Student: The target is an HMA domain-containing protein from the Parcubacteria group: MRSAGWRKRKYSSSLQSNMQVPDPKNFMSLIKFKIEGFHCEACVKVAKMKLGKLTDVSELEINSDGKGKIVSAREIGISEINQALLETGYKAELS

The starting design is a 79-residue minibinder: PSAAEVRRELYRMVDRNANRLSGEELIRMKHILGIYIDEYVDMAREKGKDMEAALRSLKREISGMIDKEVEKAKARQNQ

The two are predicted to dock like this:
Amino acid sequence: MRSAGWRKRKYSSSLQSNMQVPDPKNFMSLIKFKIEGFHCEACVKVAKMKLGKLTDVSELEINSDGKGKIVSAREIGISEINQALLETGYKAELS
Amino acid sequence: PSAAEVRRELYRMVDRNANRLSGEELIRMKHILGIYIDEYVDMAREKGKDMEAALRSLKREISGMIDKEVEKAKARQNQ
């Protein structure tokens, strides 16, 4: 009856909602941002190269109007993005 | 060509067209292009690319970008 410390229904909450979701290994974080002050095509290329050096990035998109997206295996915040862009003089904001 | 030679040539190209840009835009364009050149060269070196071919390709790419910026500036001045 309750001799098994985990029952299938209870463990279904463990099996279906537990660590099965590969959170630690497949957890992906998404941040969307807008880089202000974009002037030229070179700006997009530089930003892609600077942000491409961030670790654990799976996807990086930056378009010509400065809208960007990073998908990563760790949380990447706006302050880290702006640190990577510091040399450029451009600033990113959450969008 | 060396990275320094490519940088000097591209900056000269920007300077030849400086009358189409504000002083601030000119400074920013050179700054961003300088960063791009350095990053491109570092990446090409890290990947073991043929540096002479990489620099020729980079020069063509940046020259095209400068031409586009000059054309945009001309359009603004003619409005």
């Amino acid at each position: 009856m309750r001799s098994a410390g985990w029952r299938k229904r209870k463990y279904s909450s463990s099996l279906q909602s537990n660590m099965q979701v590969p959170d630690p290994k497949n957890f992906m974080s998404l941040i969307k941002f807008k880089i202000e002050g974009f002037h030229c095509e070179a700006c997009v290329k530089v930003a892609k190269m600077k942000l491409g050096k961030l670790t654990d990035v799976s996807e990086l998109e930056i378009n010509s109007d400065g809208k960007g997206k990073i998908v990563s295996a760790r949380e990447i915040g706006i302050s880290e993005i702006n640190q990577a862009l510091l040399e450029t003089g451009y600033k990113a904001e959450l969008s | 060509p060396s990275a320094a030679e490519v940088r000097r040539e591209l900056y000269r190209m920007v300077d030849r067209n400086a009358n189409r840009l504000s002083g601030e835009e000119l400074i920013r364009m050179k700054h961003i292009l300088g960063i791009y050149i350095d990053e491109y060269v570092d990446m090409a070196r890290e990947k073991g690319k043929d540096m002479e071919a990489a620099l020729r390709s980079l020069k063509r790419e940046i020259s095209g970008m400068i031409d586009k910026e000059v054309e945009k500036a001309k359009a603004r001045q003619n409005q």

How does it sit?

Tutor: Every structure and outcome here is a computed prediction, with no assay behind it. The binder's second helix lays His31, Ile32, Ile35, Tyr36 and Glu39 against a mostly helical face of the target, around target Val46, Met49 and Thr88. Its third helix brings Glu61, Met65 and Lys68 up to target Glu41, Ala42 and Lys45.

Student: Is the binder's Lys68Arg variant predicted to bind weaker or stronger?

Tutor: Stronger, the prediction says, so it becomes the working design. Both residues form a salt bridge with target Glu41. Arginine offers more hydrogen-bond donors, which may help, but the contacts alone don't explain the gain.

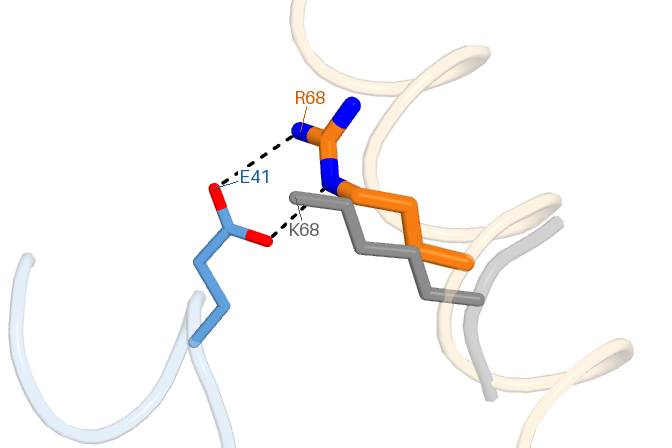
Lys68Arg beside target Glu41, with the old side chain gray, the new one orange and the target blue. Throughout, dashed lines are the polar contacts of just the one model drawn; the discussion ignores those that don't recur across predictions.

Student: Would ordering Ile35Ala be expected to give me a better binder?

Tutor: No, a far worse one is predicted. Ile35, on the second helix, rests against target Val46, Glu87 and Thr88. With alanine, no reliable placement emerges, perhaps because a methyl group leaves that space unfilled.

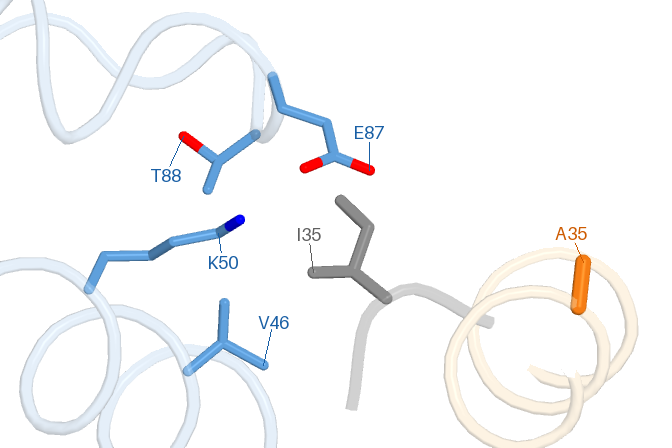
Ile35Ala laid onto the earlier pose, with target Val46, Lys50, Glu87 and Thr88.

Student: What's the binding outcome of Leu26Arg with Asp42Glu?

Tutor: A predicted improvement, and both join the working design. On the second helix, position 26 has no lasting target contact either way, while Glu42 reaches target Lys53 for a salt bridge that the shorter aspartate lacks. Since they change together, neither can take the credit.

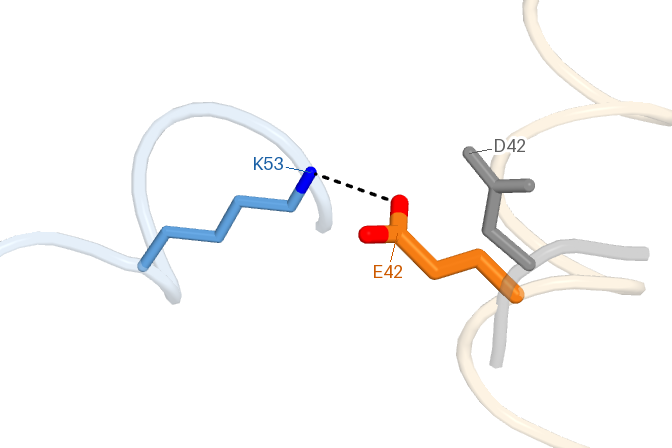
Asp42Glu beside target Lys53.

Student: What happens when the binder carries Asn19Asp?

Tutor: Predicted binding stays level, so Asn19 remains. Neither residue engages the target from this loop.

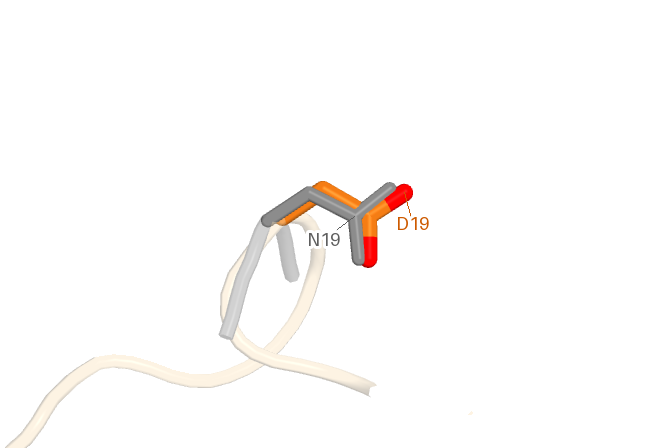
Asn19Asp, with no target residue close enough to draw.

Student: Is Glu39Lys expected to bind weaker than the working design, or stronger?

Tutor: Weaker, as modelled. Glu39 lies against target Met49 and Lys50 and forms salt bridges with Lys50 and Lys53, despite target Glu87 nearby. Lysine keeps the Met49 contact but loses both bridges and puts positive charge beside Lys50. New contacts, binder Met29 on target Phe38 and binder Glu69 on target Cys40, apparently don't compensate.

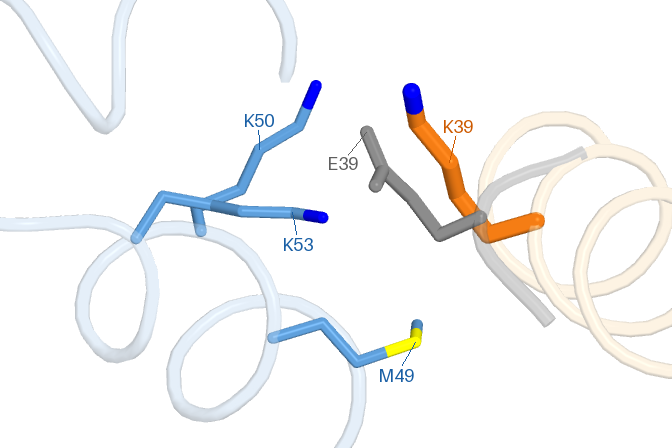
Glu39Lys with target Met49, Lys50 and Lys53.

Student: Is combining Ile35Glu, Glu39Arg and Glu42His predicted to give me a better binder?

Tutor: No, it is predicted to be far worse, with no dependable bound arrangement. It puts charge where Ile35 meets target Val46 and removes both acids facing target Lys50 and Lys53. Any of these could contribute.

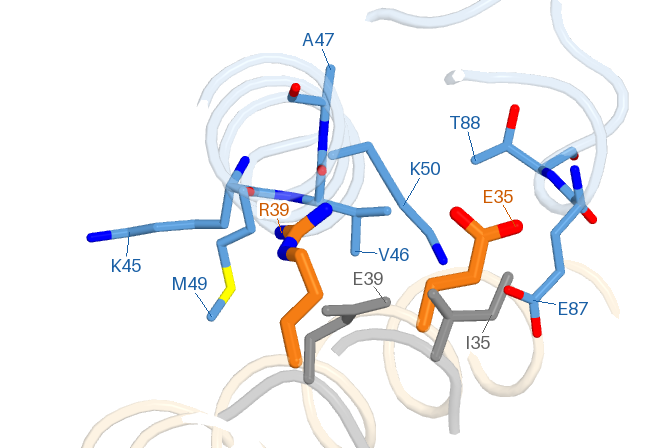
Glu39Arg and Ile35Glu laid onto the earlier pose, near target Val46, Met49, Lys50, Glu87 and Thr88.

Student: What's the outcome of Leu10Ala, Met13Lys and Lys49Glu together?

Tutor: An improvement in predicted binding, so all three are carried forward. The first two sit on the first helix and the third in a loop, and none holds a target contact before or after. Binder Glu69 now settles against target Cys40, but any link to these mutations is indirect and unexplained.

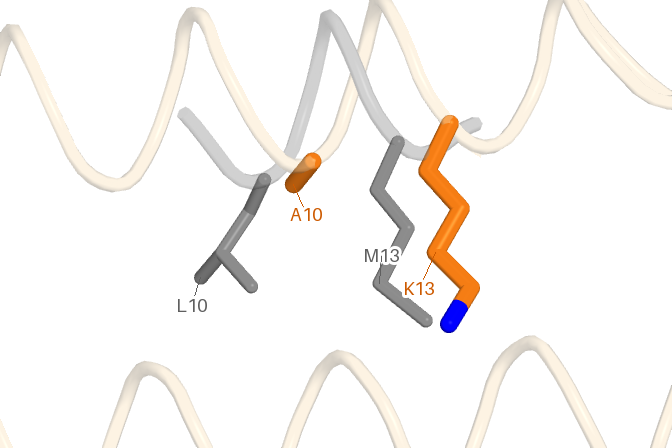
Leu10Ala and Met13Lys, with no target residue close enough to draw.

Student: What happens to binding with Tyr36Arg?

Tutor: It is predicted to deteriorate sharply. Tyr36, on the second helix, covers target Lys45, Val46 and Met49, and with arginine the docking becomes uncertain. I infer that the ring suits this largely nonpolar surface, whereas a positive charge is unwelcome beside Lys45.

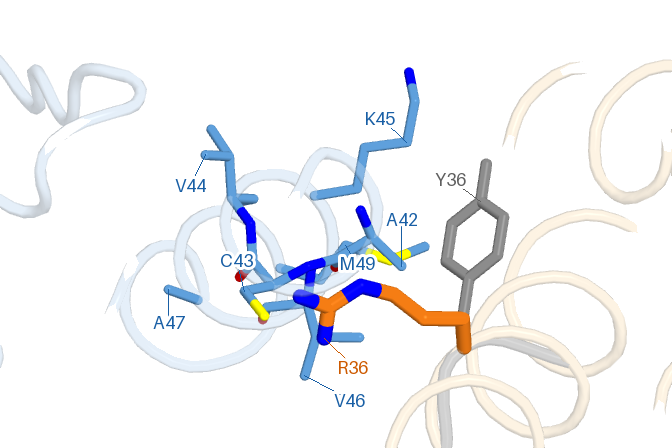
Tyr36Arg laid onto the earlier pose, with target residues including Lys45, Val46 and Met49.

Student: Is Glu61Lys with Arg68Asn predicted to bind weaker or stronger?

Tutor: Probably neither; the predictions are roughly equal, so the working design stands. Position 61 loses its salt bridge with target Lys45, and Asn68 holds target Glu41 by a hydrogen bond instead of a salt bridge. Binder Asp38 also comes near the similarly charged target Glu87. These third-helix charge pairs seem dispensable, at least in this combination.

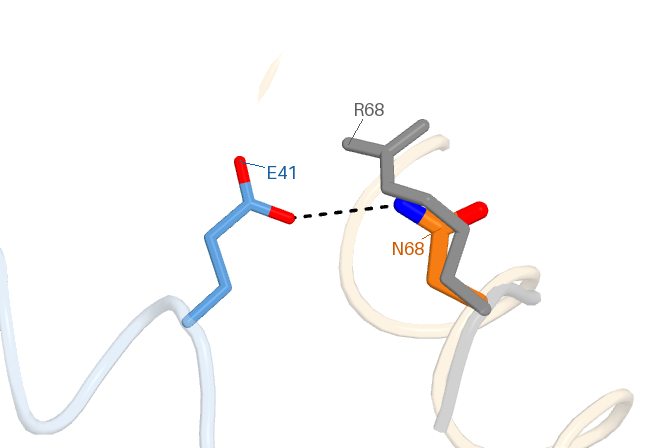
Arg68Asn beside target Glu41.

Student: Would ordering Leu33Arg get me a better binder, going by the predictions?

Tutor: No, a much worse one is expected. Leu33 only grazes target Ala42, yet the variant has no trustworthy placement. So slight a contact doesn't explain that; perhaps leucine supports the second helix's packing within the binder.

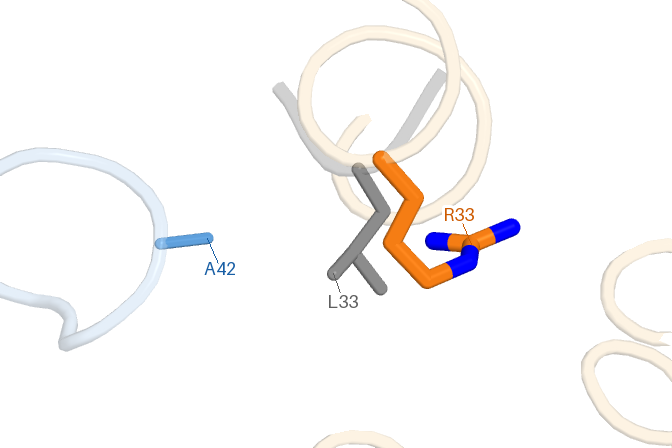
Leu33Arg near target Ala42.

Student: What's the binding outcome of Arg28Lys, Lys47Ala and Ala54Val?

Tutor: No meaningful shift is predicted, and none is kept. On the second helix, Lys28 gains a contact with target His39, while positions 47 and 54 stay uninvolved. Binder Tyr40 also meets target Met49, so extra contacts need not mean a better design.

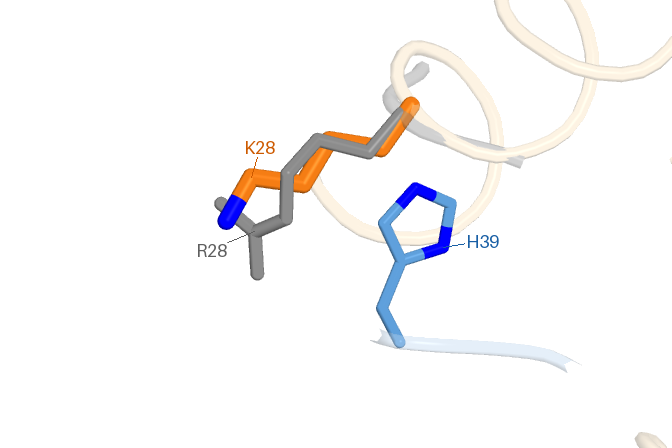
Arg28Lys beside target His39.

Student: What happens when the binder carries Glu39Trp?

Tutor: Modelled binding deteriorates. Tryptophan still touches target Met49 but forfeits the bridges to Lys50 and Lys53. Binder Tyr36 and Met43 also lose Met49, and binder Glu42 loses Lys53, suggesting that the bulky ring unsettles its neighbours too.

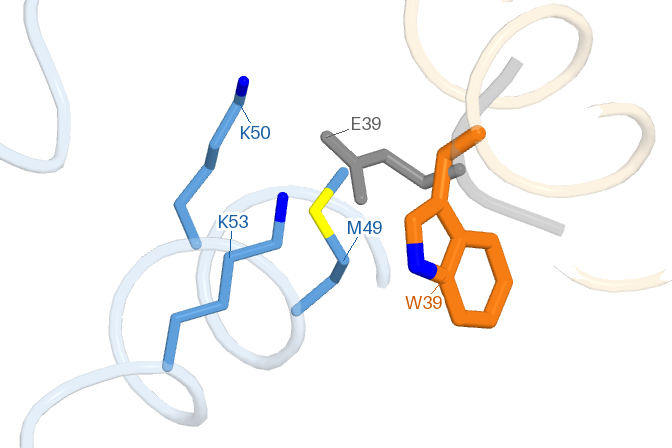
Glu39Trp with target Met49, Lys50 and Lys53.

Student: Is the Ile32Leu variant expected to bind weaker or stronger?

Tutor: Weaker, by the prediction. In the working design, Ile32 nestles among target Ala42, Cys43, Val46, Thr88 and Tyr90. Leucine loses Ala42 and Thr88, and binder Met65 slips off Ala42 as well. The two isomers are similarly hydrophobic, so shape probably matters: isoleucine branches closer to the backbone.

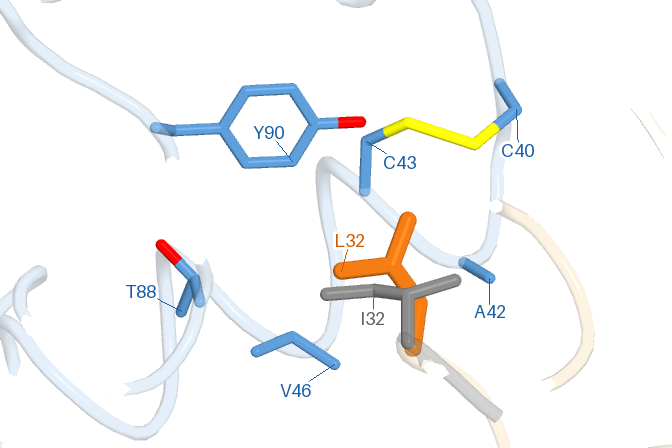
Ile32Leu among target Cys40, Ala42, Cys43, Val46, Thr88 and Tyr90.

Student: Would Glu39Lys on the current working design be expected to give me a better binder?

Tutor: No, it is again predicted to be worse. Lysine keeps target Met49, gives up both salt bridges and faces the positive Lys50. That fits a preference for negative charge here.

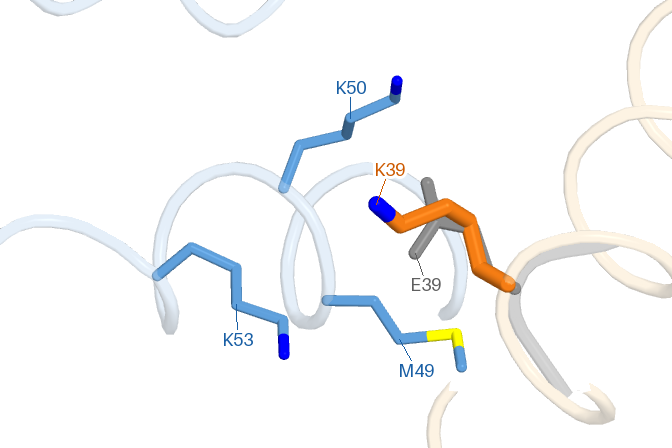
Glu39Lys beside target Met49, Lys50 and Lys53.

Student: What's the outcome of Ile32Asn, Ile35Val and Glu42Gln?

Tutor: A large reduction in predicted binding. Asn32 touches target Cys40 and Cys43 and hydrogen-bonds to Tyr90, but abandons Ala42, Val46 and Thr88. Val35 retains only Val46, and Gln42 lets go of Lys53. Thinner nonpolar packing is a plausible cause, though no single mutation is isolated.

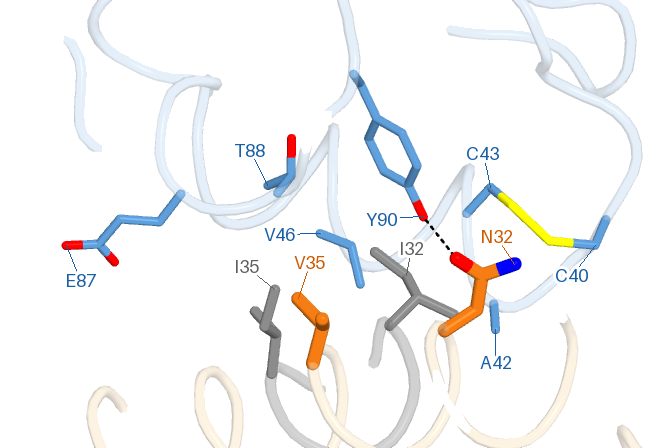
Ile32Asn and Ile35Val with target residues including Cys43, Val46, Thr88 and Tyr90.

Student: What happens to binding with His31Arg?

Tutor: It is expected to deteriorate. His31 hydrogen-bonds to the backbone of target Glu87 and leans on Thr88. Arginine merely brushes Glu87, Thr88 and Gly89. The compact ring seems to place its hydrogen bond better than a long, flexible chain can, even one opposite in charge to Glu87.

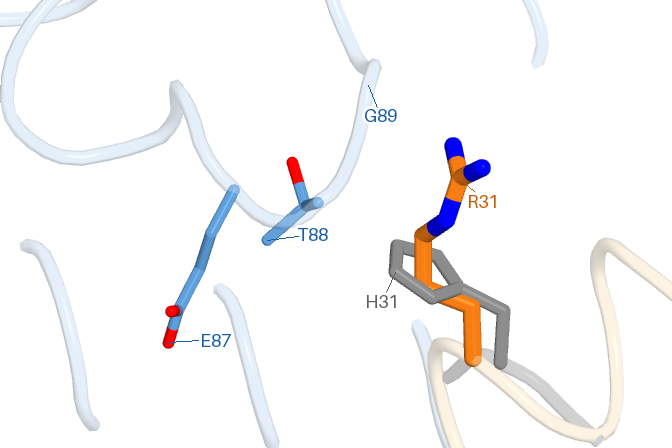
His31Arg near target Glu87, Thr88 and Gly89.

Student: Is Glu42Met with Glu61Asp predicted to bind weaker or stronger?

Tutor: About equally, as computed, so neither mutation is adopted. Asp61 preserves the salt bridge with target Lys45, while Met42 trades its bridge with Lys53 for a faint touch. Binder Tyr40 gains a contact with target Met49.

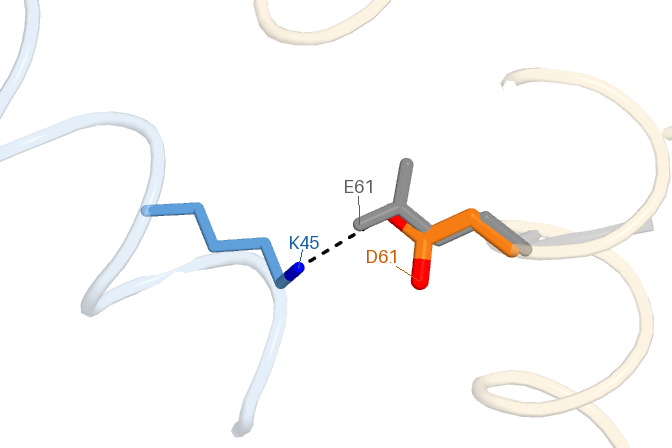
Glu61Asp beside target Lys45.

Student: Would ordering Ile35Tyr with Met65Lys be expected to give me a better binder?

Tutor: No, a far worse one is predicted, with no convincing fit to the target. Tyrosine may crowd Ile35's place against target Val46, Glu87 and Thr88. Lysine adds charge where Met65 lies across target Glu41, Ala42 and Lys45. Either or both could be responsible.

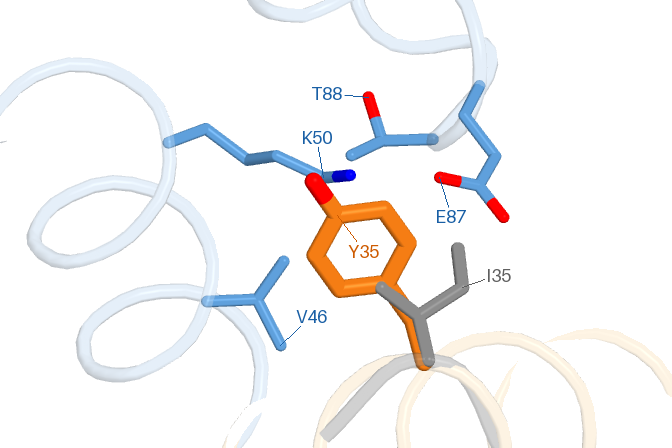
Ile35Tyr laid onto the earlier pose, with target Val46, Lys50, Glu87 and Thr88.

Student: What's the binding outcome of Glu42Asp?

Tutor: No meaningful shift is predicted, and Glu42 stays. Aspartate loses the salt bridge with target Lys53, so that bridge appears to add little here. This cautions against crediting it for the earlier gain from Leu26Arg with Asp42Glu.

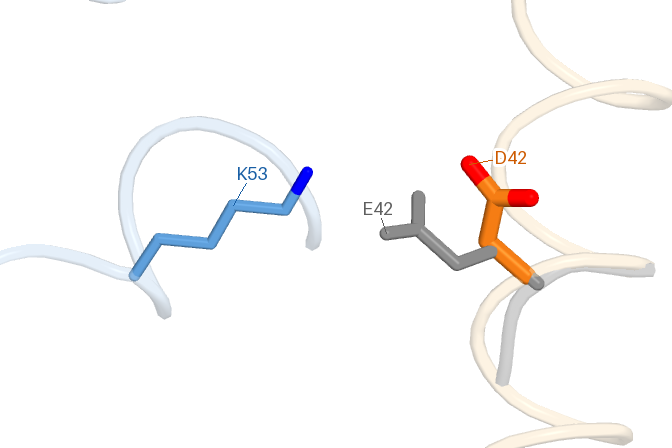
Glu42Asp near target Lys53.

Student: Which design comes out best overall?

Tutor: The working design with Leu10Ala, Met13Lys, Leu26Arg, Asp42Glu, Lys49Glu and Lys68Arg. It is predicted to bind far better than the start, with a confidently modelled interface: PSAAEVRREAYRKVDRNANRLSGEERIRMKHILGIYIDEYVEMAREKGEDMEAALRSLKREISGMIDREVEKAKARQNQ

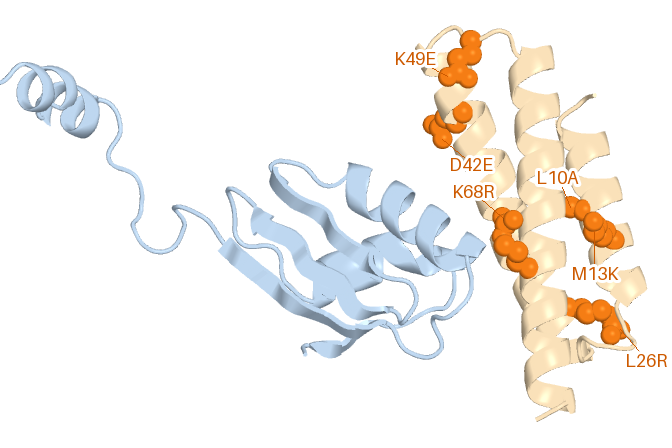
The final complex, target pale blue and binder pale orange, with side chains that differ from the start as orange spheres.

Student: So what does this target want from a binder?

Tutor: The predictions favor a snug nonpolar centre on the binder's second helix: isoleucines at 32 and 35 around target Val46 and Thr88, and Tyr36 across target Lys45, Val46 and Met49. Beside these, they favor His31 bonding to target Glu87's backbone, glutamate at 39 facing target Lys50 and Lys53, and keeping Leu33.

The edges are more forgiving. Arginine at 68 is preferred to lysine opposite target Glu41, but the salt bridges from 42, 61 and 68 can each be lost in some variant without a clear predicted cost. Met65 contributes packing, though it is never changed alone. What the predictions disfavor is shrinking or reshaping the central isoleucines, arginine at 31, 33 or 36, and positive charge or a bulky ring at 39.